Biochemist: The target is tRNA dimethylallyltransferase: MQKVLAIVGPTAIGKTDLAISLAQKLNGEIISGDSMQVYQEVEVGTAKATKEEQAKVKHYLVDNRSVFDEYSVKDFVDEAKKAISEVAKKGKLPILVGGTGFYVNALLNEMQLGERNDEERGTSQKWEDYLKENGAEKLWQILNEKDPTAAAKIPVPNSRRTMRALTVIDRTGKKFSEQQKKIKPRYDYLIIGLNSDRQEIYRRINLRVDKMMGKGMLEEAKFIYDNRDKEHQILQAIAYKEFFPYFDGEKSLEDCVTQLKTASRRYAKRQLTYFRNQLPIQWFDPLNDLECEQKIINKVREWENG

The starting minibinder is: DIDDQLDRLQSLLDNGDDDNVILRAFFKFFFSLMYDFDDDDDDDDDFFIDFVDFAEELYSRFERR

Backbone model:
């Protein structure tokens, strides 16, 4: 099974520099797992490796699409598989770096859920009807009686999660808290996660936004805004849409920069939540651990030899 | 809005719609979830993961078509 190293973590944690250093020391090449770094027309808002950084190590899935193209998760998976094969043919280690958690998961795993059919939909309707008639608290109390461990983790207002747990219990005859998620790897992968103090990550995110403004971010955002009727995924991503109210004359530039900072911090939190819950991660702290890189190298060498 | 997008995605899969229509719906849903989901405290992480789990289940159905 092909070995793939993945390096994941929130924006501004220093993923790019660490990944390049690791690729040089481990004889690897980099495949971007970020859904925005493919776009040729934008640089500043994407955290894309610079040309100087790319000169140190080959990068795949950077600058290979236009903002005017559609780019799906299927396109990413198909192209990343090709890049992995190309790197492997050179006798080098494929190193996936980023970013977009669902895309990373869809590449690395065949998502193995039990087959879903009309039976589960009918069971869900039963609980939807109960919710409509009785409310979220009473629905939650049913779950709490059947599976107090699951209920303890579900906020009472989160009726979708309560209904999901009850539906799974009905289908399987087992507690939701005792279910095991099946993962079928496509590759022999090792996933390195970068994390550190949350407030330091937020401080670095805020500083990165300020640096973007000094590097032509507003001009990039103007280009995206002016062409918005011909664009697709870039319009929904964080970075450019936050400036649209400024160009519409609705908000000051300062307000839009503040909003971008807030959105970026929320996105970083969601990235970390996704990775903690959806993928098997070996976590390292690159900001507080002076030996972080060496510890990662040691872990990779163990995995390569195991 | 997120609920409506998830319902649409499930309906598209149930009806056997065109692959590109379904993929656009997946993109719209996941990017709304990752970029626009209002999650201001730690309890809202559980809502976020529920939506992720549902959508990945639906993606497994799409992939097996």
């Amino acid at each position: 099974m092909q070995k793939v190293l993945a390096i994941v973590g929130p924006t501004a944690i220093g993923k790019t520099d660490l990944a390049i250093s690791l690729a040089q020391k481990l004889n690897g090449e980099i495949i971007s797992g970020d859904s925005m770094q493919v776009y040729q027309e934008v640089e500043v808002g994407t955290a894309k490796a610079t040309k100087e950084e790319q000169a140190k190590v080959k990068h795949y899935l950077v600058d290979n699409r236009s903002v005017f193209d559609e780019y799906s998760v299927k396109d990413f998976v198909d192209e990343a598989k090709k890049a992995i094969s190309e790197v492997a043919k050179k006798g080098k280690l494929p190193i996936l770096v980023g970013g977009t958690g669902f895309y990373v998961n869809a590449l690395l795993n065949e998502m193995q859920l039990g087959e879903r059919n009309d039976e589960e939909r009918g069971t869900s309707q039963k609980w939807e009807d109960y919710l409509k008639e009785n409310g979220a608290e009473k629905l939650w109390q049913i779950l709490n009686e059947k599976d107090p461990t699951a209920a303890a983790k579900i906020p009472v207002p989160n009726s979708r999660r309560t209904m999901r747990a009850l539906t799974v219990i009905d289908r399987t005859g087992k507690k939701f808290s005792e279910q095991q998620k099946k993962i079928k790897p496509r590759y022999d992968y090792l996933i390195i996660g970068l994390n550190s103090d949350r407030q330091e990550i937020y401080r670095r995110i805020n500083l990165r936004v300020d640096k973007m403004m000094g590097k032509g971010m507003l001009e990039e955002a103007k280009f995206i805004y002016d062409n918005r009727d011909k664009e697709h995924q870039i319009l929904q991503a964080i970075a450019y849409k936050e400036f649209f109210p400024y160009f519409d004359g609705e908000k000051s530039l300062e307000d839009c920069v503040t909003q971008l900072k807030t959105a970026s911090r929320r996105y970083a939190k969601r990235q970390l939540t996704y990775f903690r819950n959806q993928l098997p991660i070996q976590w390292f702290d690159p900001l507080n651990d002076l030996e972080c890189e060496q510890k990662i190298i040691n872990k990779v060498r163990e995995w390569e030899n195991g | 809005d997120i609920d409506d997008q998830l319902d649409r995605l499930q309906s598209l899969l149930d009806n056997g719609d065109d692959d590109n229509v379904i993929l656009r719906a997946f993109f719209k849903f996941f990017f709304s979830l990752m970029y626009d989901f209002d999650d201001d405290d730690d309890d809202d992480d559980d809502f976020f993961i529920d939506f992720v789990d549902f959508a990945e289940e639906l993606y497994s159905r799409f992939e097996r078509r």

Structural biologist: Every structure and binding outcome here is a prediction, with no experiment behind it.

Biochemist: Would the binder bind better or worse after E56D?

Structural biologist: Far worse, the prediction says. E56, in the binder's third helix, hydrogen-bonds to target N105, Y274 and Q278, forms a salt bridge with K181, and rests against F102, M111 and Y274. Aspartate keeps only the M111 contact. It has the same charge but is one carbon shorter, so reach probably matters.

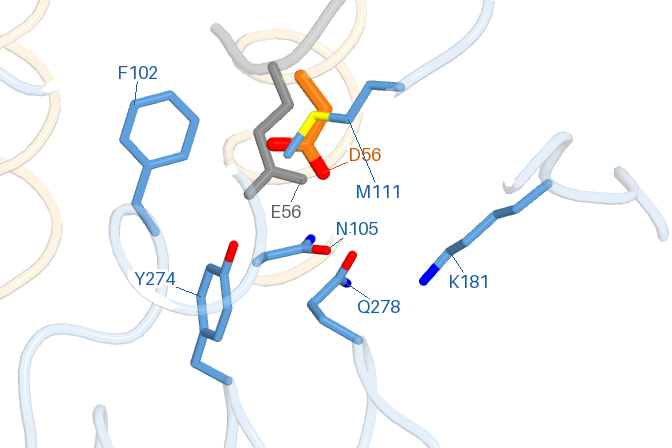
E56D beside target N105, K181, Y274 and Q278, with the old side chain gray, the new one orange and target residues blue. Throughout, dashed lines are the polar contacts of just the one model drawn; the text counts only contacts that most of the models share.

Biochemist: Should I prioritize E63G when choosing binders to make?

Structural biologist: No, predicted binding falls sharply. E63, later in that helix, pairs with target R186. Glycine removes the charge and may loosen the helix, but the variant cannot be placed reliably on the target, so the cause is uncertain.

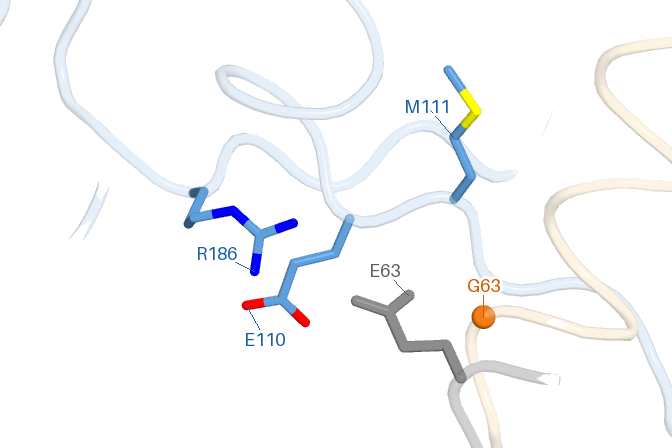
E63G with target E110, M111 and R186.

Biochemist: Is F47Y+E57K harmful or helpful to the complex?

Structural biologist: Very harmful, as modelled. In the third helix, F47 touches target N158, while E57 lies against R116 and pairs with R164. Lysine might be repelled by those arginines, but with two changes and no dependable binding geometry, I can't assign blame.

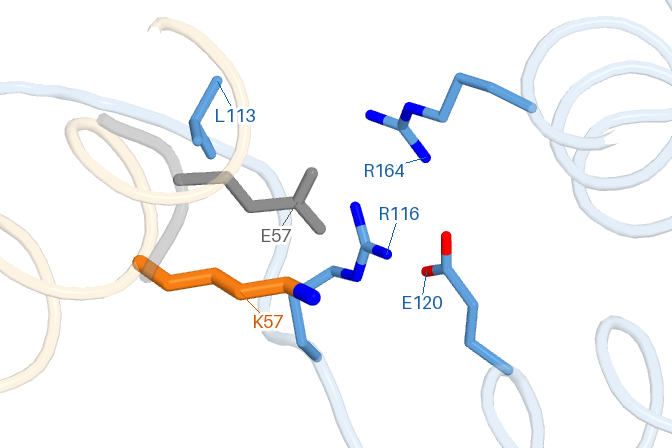
E57K near target R116 and R164, with the variant laid onto the earlier design's pose.

Biochemist: What's the effect of Y35R on binding?

Structural biologist: Positive, by prediction. Y35, in the second helix, sits against target Q236, A237, I238 and Y267. Arginine gives up Y267 but hydrogen-bonds to the backbone of Q236 and A237 and forms a salt bridge with E242. Its long, charged side chain seems to exploit polar partners that tyrosine leaves unused. This becomes the current lead.

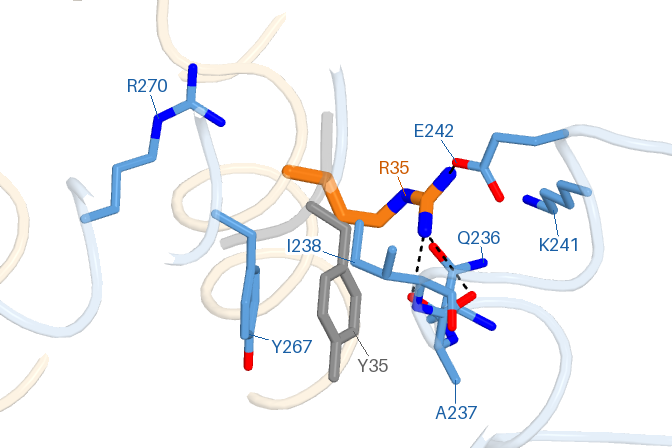
Y35R with target Q236, A237, I238 and E242.

Biochemist: Does the binder bind better with R35K+E63D?

Structural biologist: No, it is expected to be far worse. Lysine keeps the bridge to target E242 but loses the backbone hydrogen bonds, and the shorter D63 no longer holds R186. Both changes preserve charge, which suggests geometry matters, though either could cause the drop.

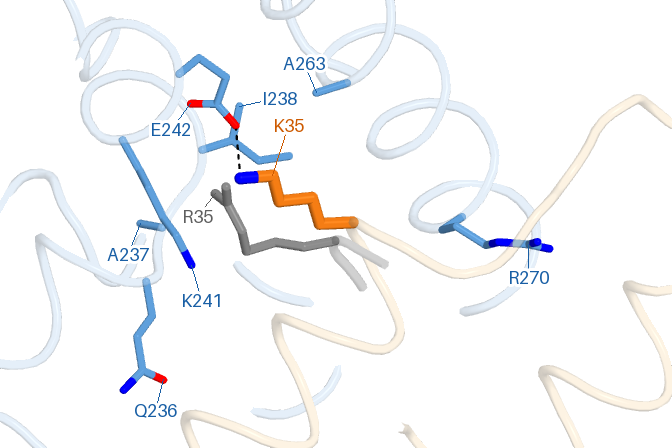
R35K with target Q236, A237 and E242.

Biochemist: Better or worse after S60Y?

Structural biologist: Worse, apparently, in the model. S60, in the third helix, hydrogen-bonds to the backbone of target M111. Tyrosine still touches M111 but loses that bond, and binder E56 loses its own M111 contact. The ring may be too bulky here.

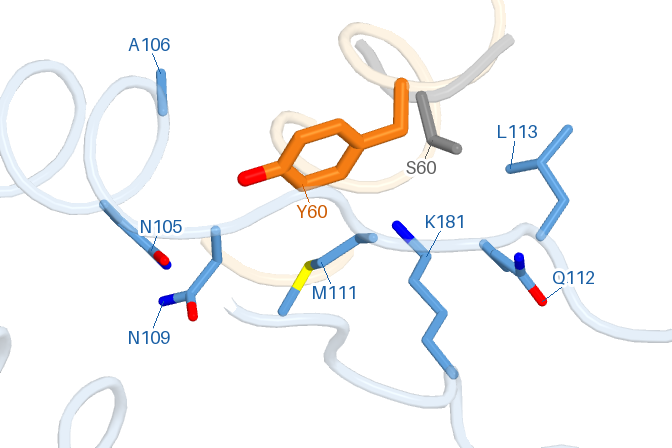
S60Y with target M111, Q112 and L113.

Biochemist: Should I prioritize F37Y+E57Q?

Structural biologist: No particular reason; predicted binding is about unchanged. Binder position 37, in a loop, bonds to target R270 through its backbone with either ring. In the current lead, E57 sits near the like-charged target D118; glutamine removes that repulsion and hydrogen-bonds to the G114 backbone. Elsewhere, contacts with target R121 appear while some with T273 and Y274 go. Neither change is kept.

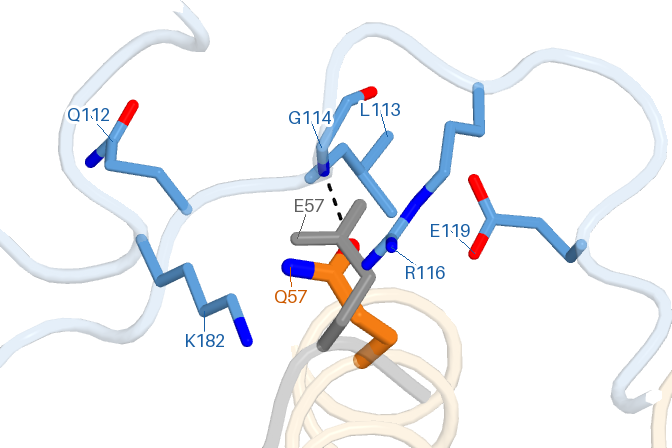
E57Q with target L113, G114 and R116.

Biochemist: Is F27D harmful or helpful?

Structural biologist: Helpful, the model says. F27, in the second helix, leans on target M36, Q233 and Q236. Aspartate instead hydrogen-bonds to Y103, Q233 and the V73 backbone. This spot offers hydrogen-bond donors, which probably suit a carboxylate better than a ring. F27D joins Y35R in the current lead.

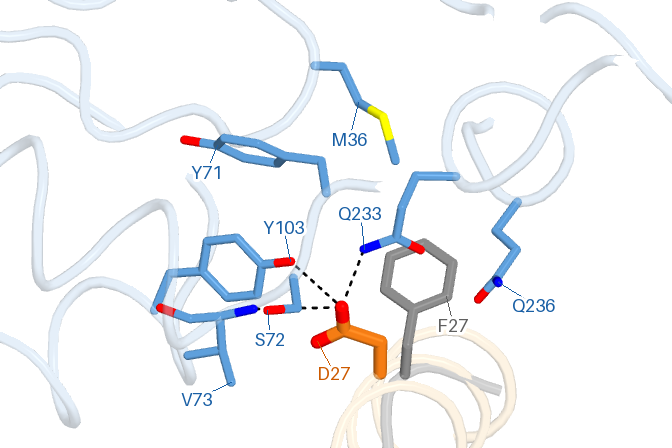
F27D with target V73, Y103 and Q233.

Biochemist: What's the effect of D39L+I49V?

Structural biologist: Neutral, as computed. In the binder's loop, D39 forms salt bridges with target K269 and R270; leucine replaces them with close packing and a backbone hydrogen bond to K269. In the third helix, the smaller V49 keeps target N277 but loses T273. Gains and losses may cancel, and the current lead stays.

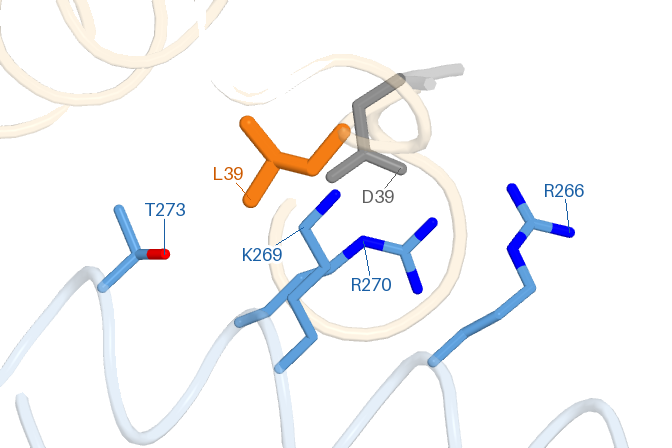
D39L with target K269, R270 and T273.

Biochemist: Does it bind better with E56V?

Structural biologist: No, far worse by prediction. Like aspartate, valine touches only target M111, abandoning the polar network with N105, K181, Y274 and Q278. Together, the two variants suggest this site needs both glutamate's length and its polar tip.

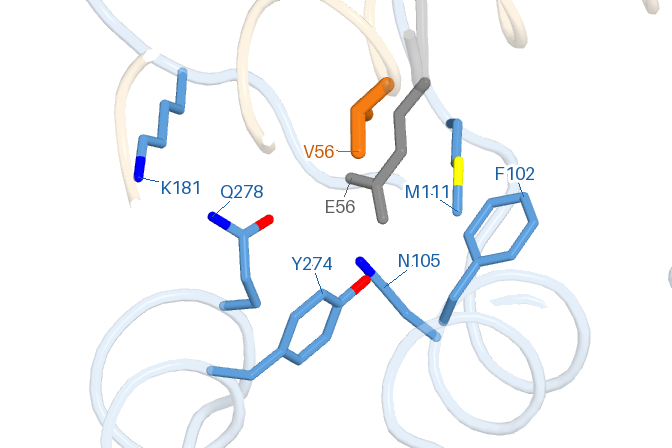
E56V with target N105, M111, K181, Y274 and Q278.

Biochemist: Would binding be better or worse after Q10H+D27T?

Structural biologist: Worse, according to the model. Q10, in the first helix, only grazes target E120, and histidine finds no lasting partner. T27 still touches target Q233 but loses the hydrogen bonds to it, Y103 and V73. That is the likelier cause, though it isn't isolated.

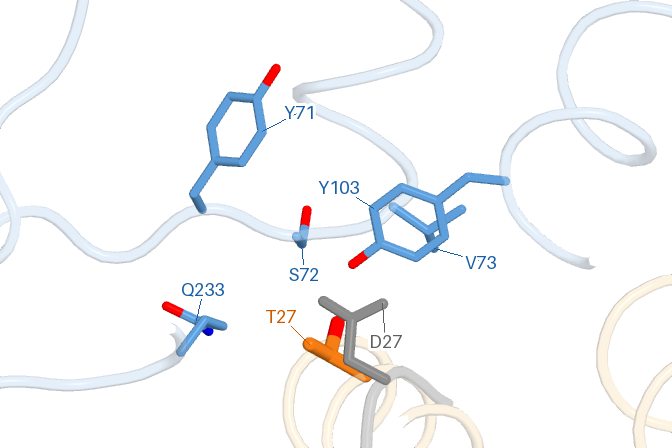
D27T with target V73, Y103 and Q233.

Biochemist: Is F30L one to prioritize?

Structural biologist: No, predicted binding falls. F30, in the second helix, lies against target F102, and so does leucine. A ring may fit that aromatic neighbor better, but the contacts alone don't explain the drop.

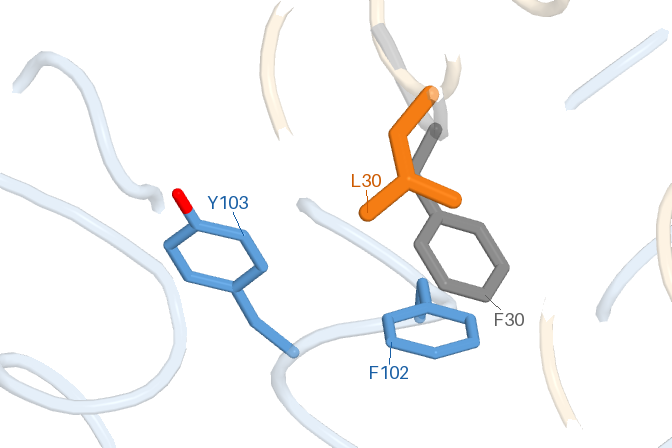
F30L with target F102 and Y103.

Biochemist: Is F31S+D45E harmful or helpful?

Structural biologist: Neither; it is modelled as roughly neutral. F31, in the second helix, nestles among target M36, Y103, Q233 and Q236. Serine keeps only Q236, adding a hydrogen bond to its backbone. E45, early in the third helix, retains aspartate's contacts with target T273 and R276 but loses the K269 salt bridge. Opposing effects could be hidden, and the pair is not kept.

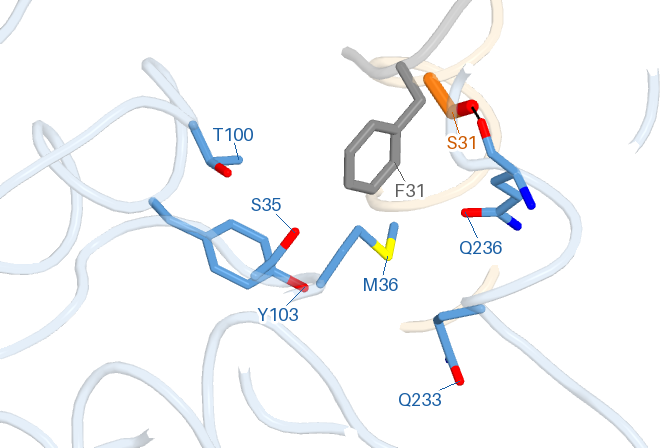
F31S with target M36, Y103, Q233 and Q236.

Biochemist: What's the effect of D14K+F54L?

Structural biologist: Negative, in the prediction. D14, in the first helix, is near the like-charged target E120, yet lysine gains no stable contact there. F54, in the third helix, rests on target R164, which leucine hardly reaches. That loss may matter, but the two changes can't be separated.

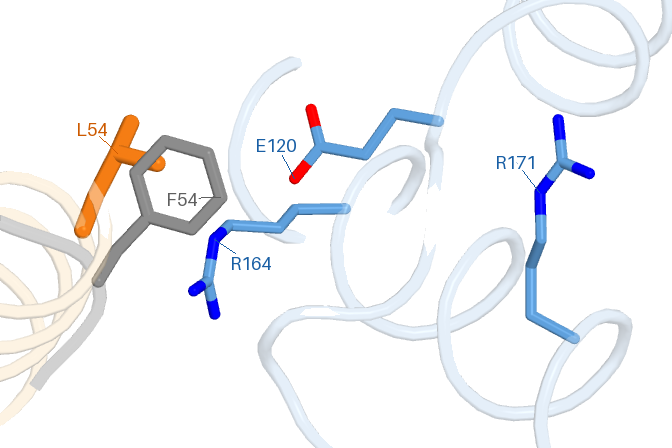
F54L with target E120, R164 and R171.

Biochemist: Does it bind better with F48Y?

Structural biologist: No, it is predicted to bind worse. F48, in the third helix, fits against target R270, T273 and Y274. Tyrosine keeps all three and adds a hydrogen bond to the R270 backbone, so the contacts don't account for the result. Perhaps burying the hydroxyl costs more than the bond repays.

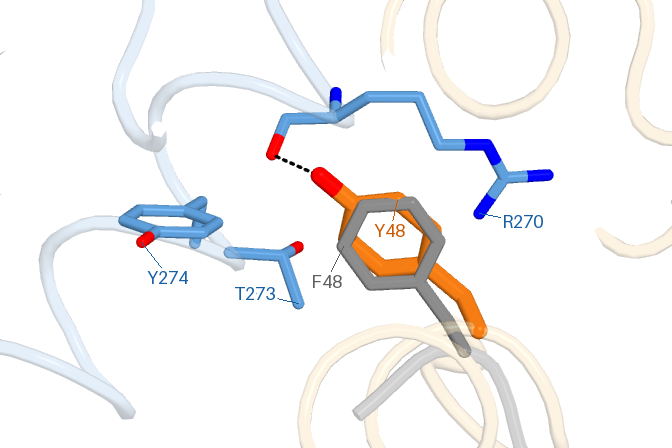
F48Y with target R270, T273 and Y274.

Biochemist: Better or worse after D45E+S60A?

Structural biologist: Better, the model predicts. E45 again holds target T273 and R276 and releases K269, which binder D39 and D42 now engage. A60 gives up serine's hydrogen bonds to the backbone of target M111 and L113, but tucks against M111, Q112 and L113. Given the tyrosine result, small size may matter more there than hydrogen bonding. Neither change is seen alone, and both enter the current lead.

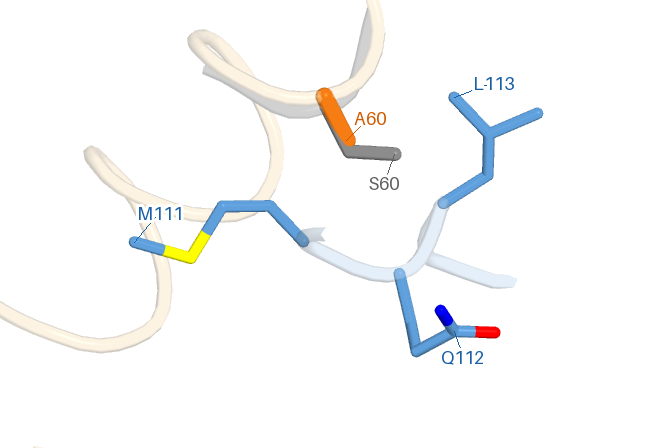
S60A with target M111, Q112 and L113.

Biochemist: Should I prioritize F54E?

Structural biologist: No particular reason; expected binding is about the same. In the current lead, F54 only brushes target R164. Glutamate forms salt bridges with R160 and R164, but binder D42 and D44 lose theirs to target K269 and R161, possibly offsetting the gain. It is not carried forward.

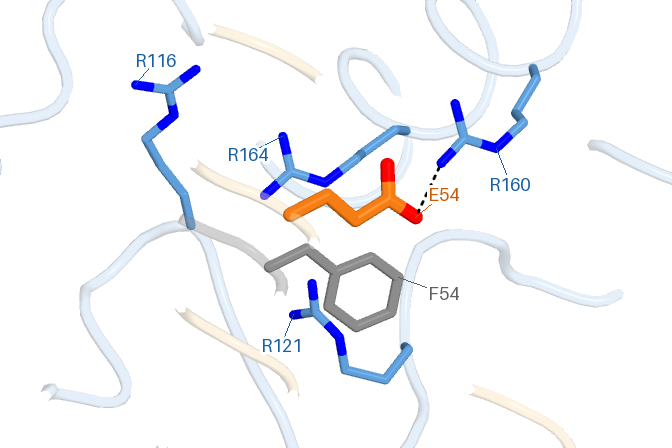
F54E with target R160 and R164.

Biochemist: Which design comes out best overall?

Structural biologist: The one carrying F27D+Y35R+D45E+S60A, which has a confidently modelled interface and is predicted to bind far better than the start: DIDDQLDRLQSLLDNGDDDNVILRAFDKFFFSLMRDFDDDDDDDEDFFIDFVDFAEELYARFERR

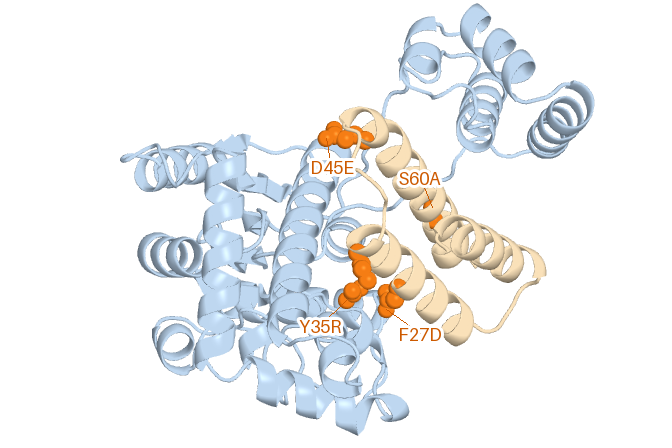
The final complex, with the target pale blue, the binder pale orange and the side chains that differ from the start as orange spheres.

Biochemist: What does this target want from a binder?

Structural biologist: The predictions favor polar side chains with the right reach. Binder position 56 wants glutamate for target N105, K181, Y274 and Q278. Position 35 favors arginine for target E242 and the Q236 and A237 backbone, position 27 aspartate for target Y103, and position 63 probably glutamate for target R186.

They also favor phenylalanine at binder position 30, against target F102, and at 48, against target R270, T273 and Y274. Position 60 prefers something small beside target M111; alanine does well there when paired with glutamate at 45. The binder's acidic stretch from 39 to 46 faces target lysines and arginines, though some individual salt bridges seem dispensable.

The predictions argue against shorter side chains at 56, glycine at 63, leucine at 30, and tyrosine at 48 or 60. Keeping a charge or adding a hydrogen bond does not by itself ensure good predicted binding.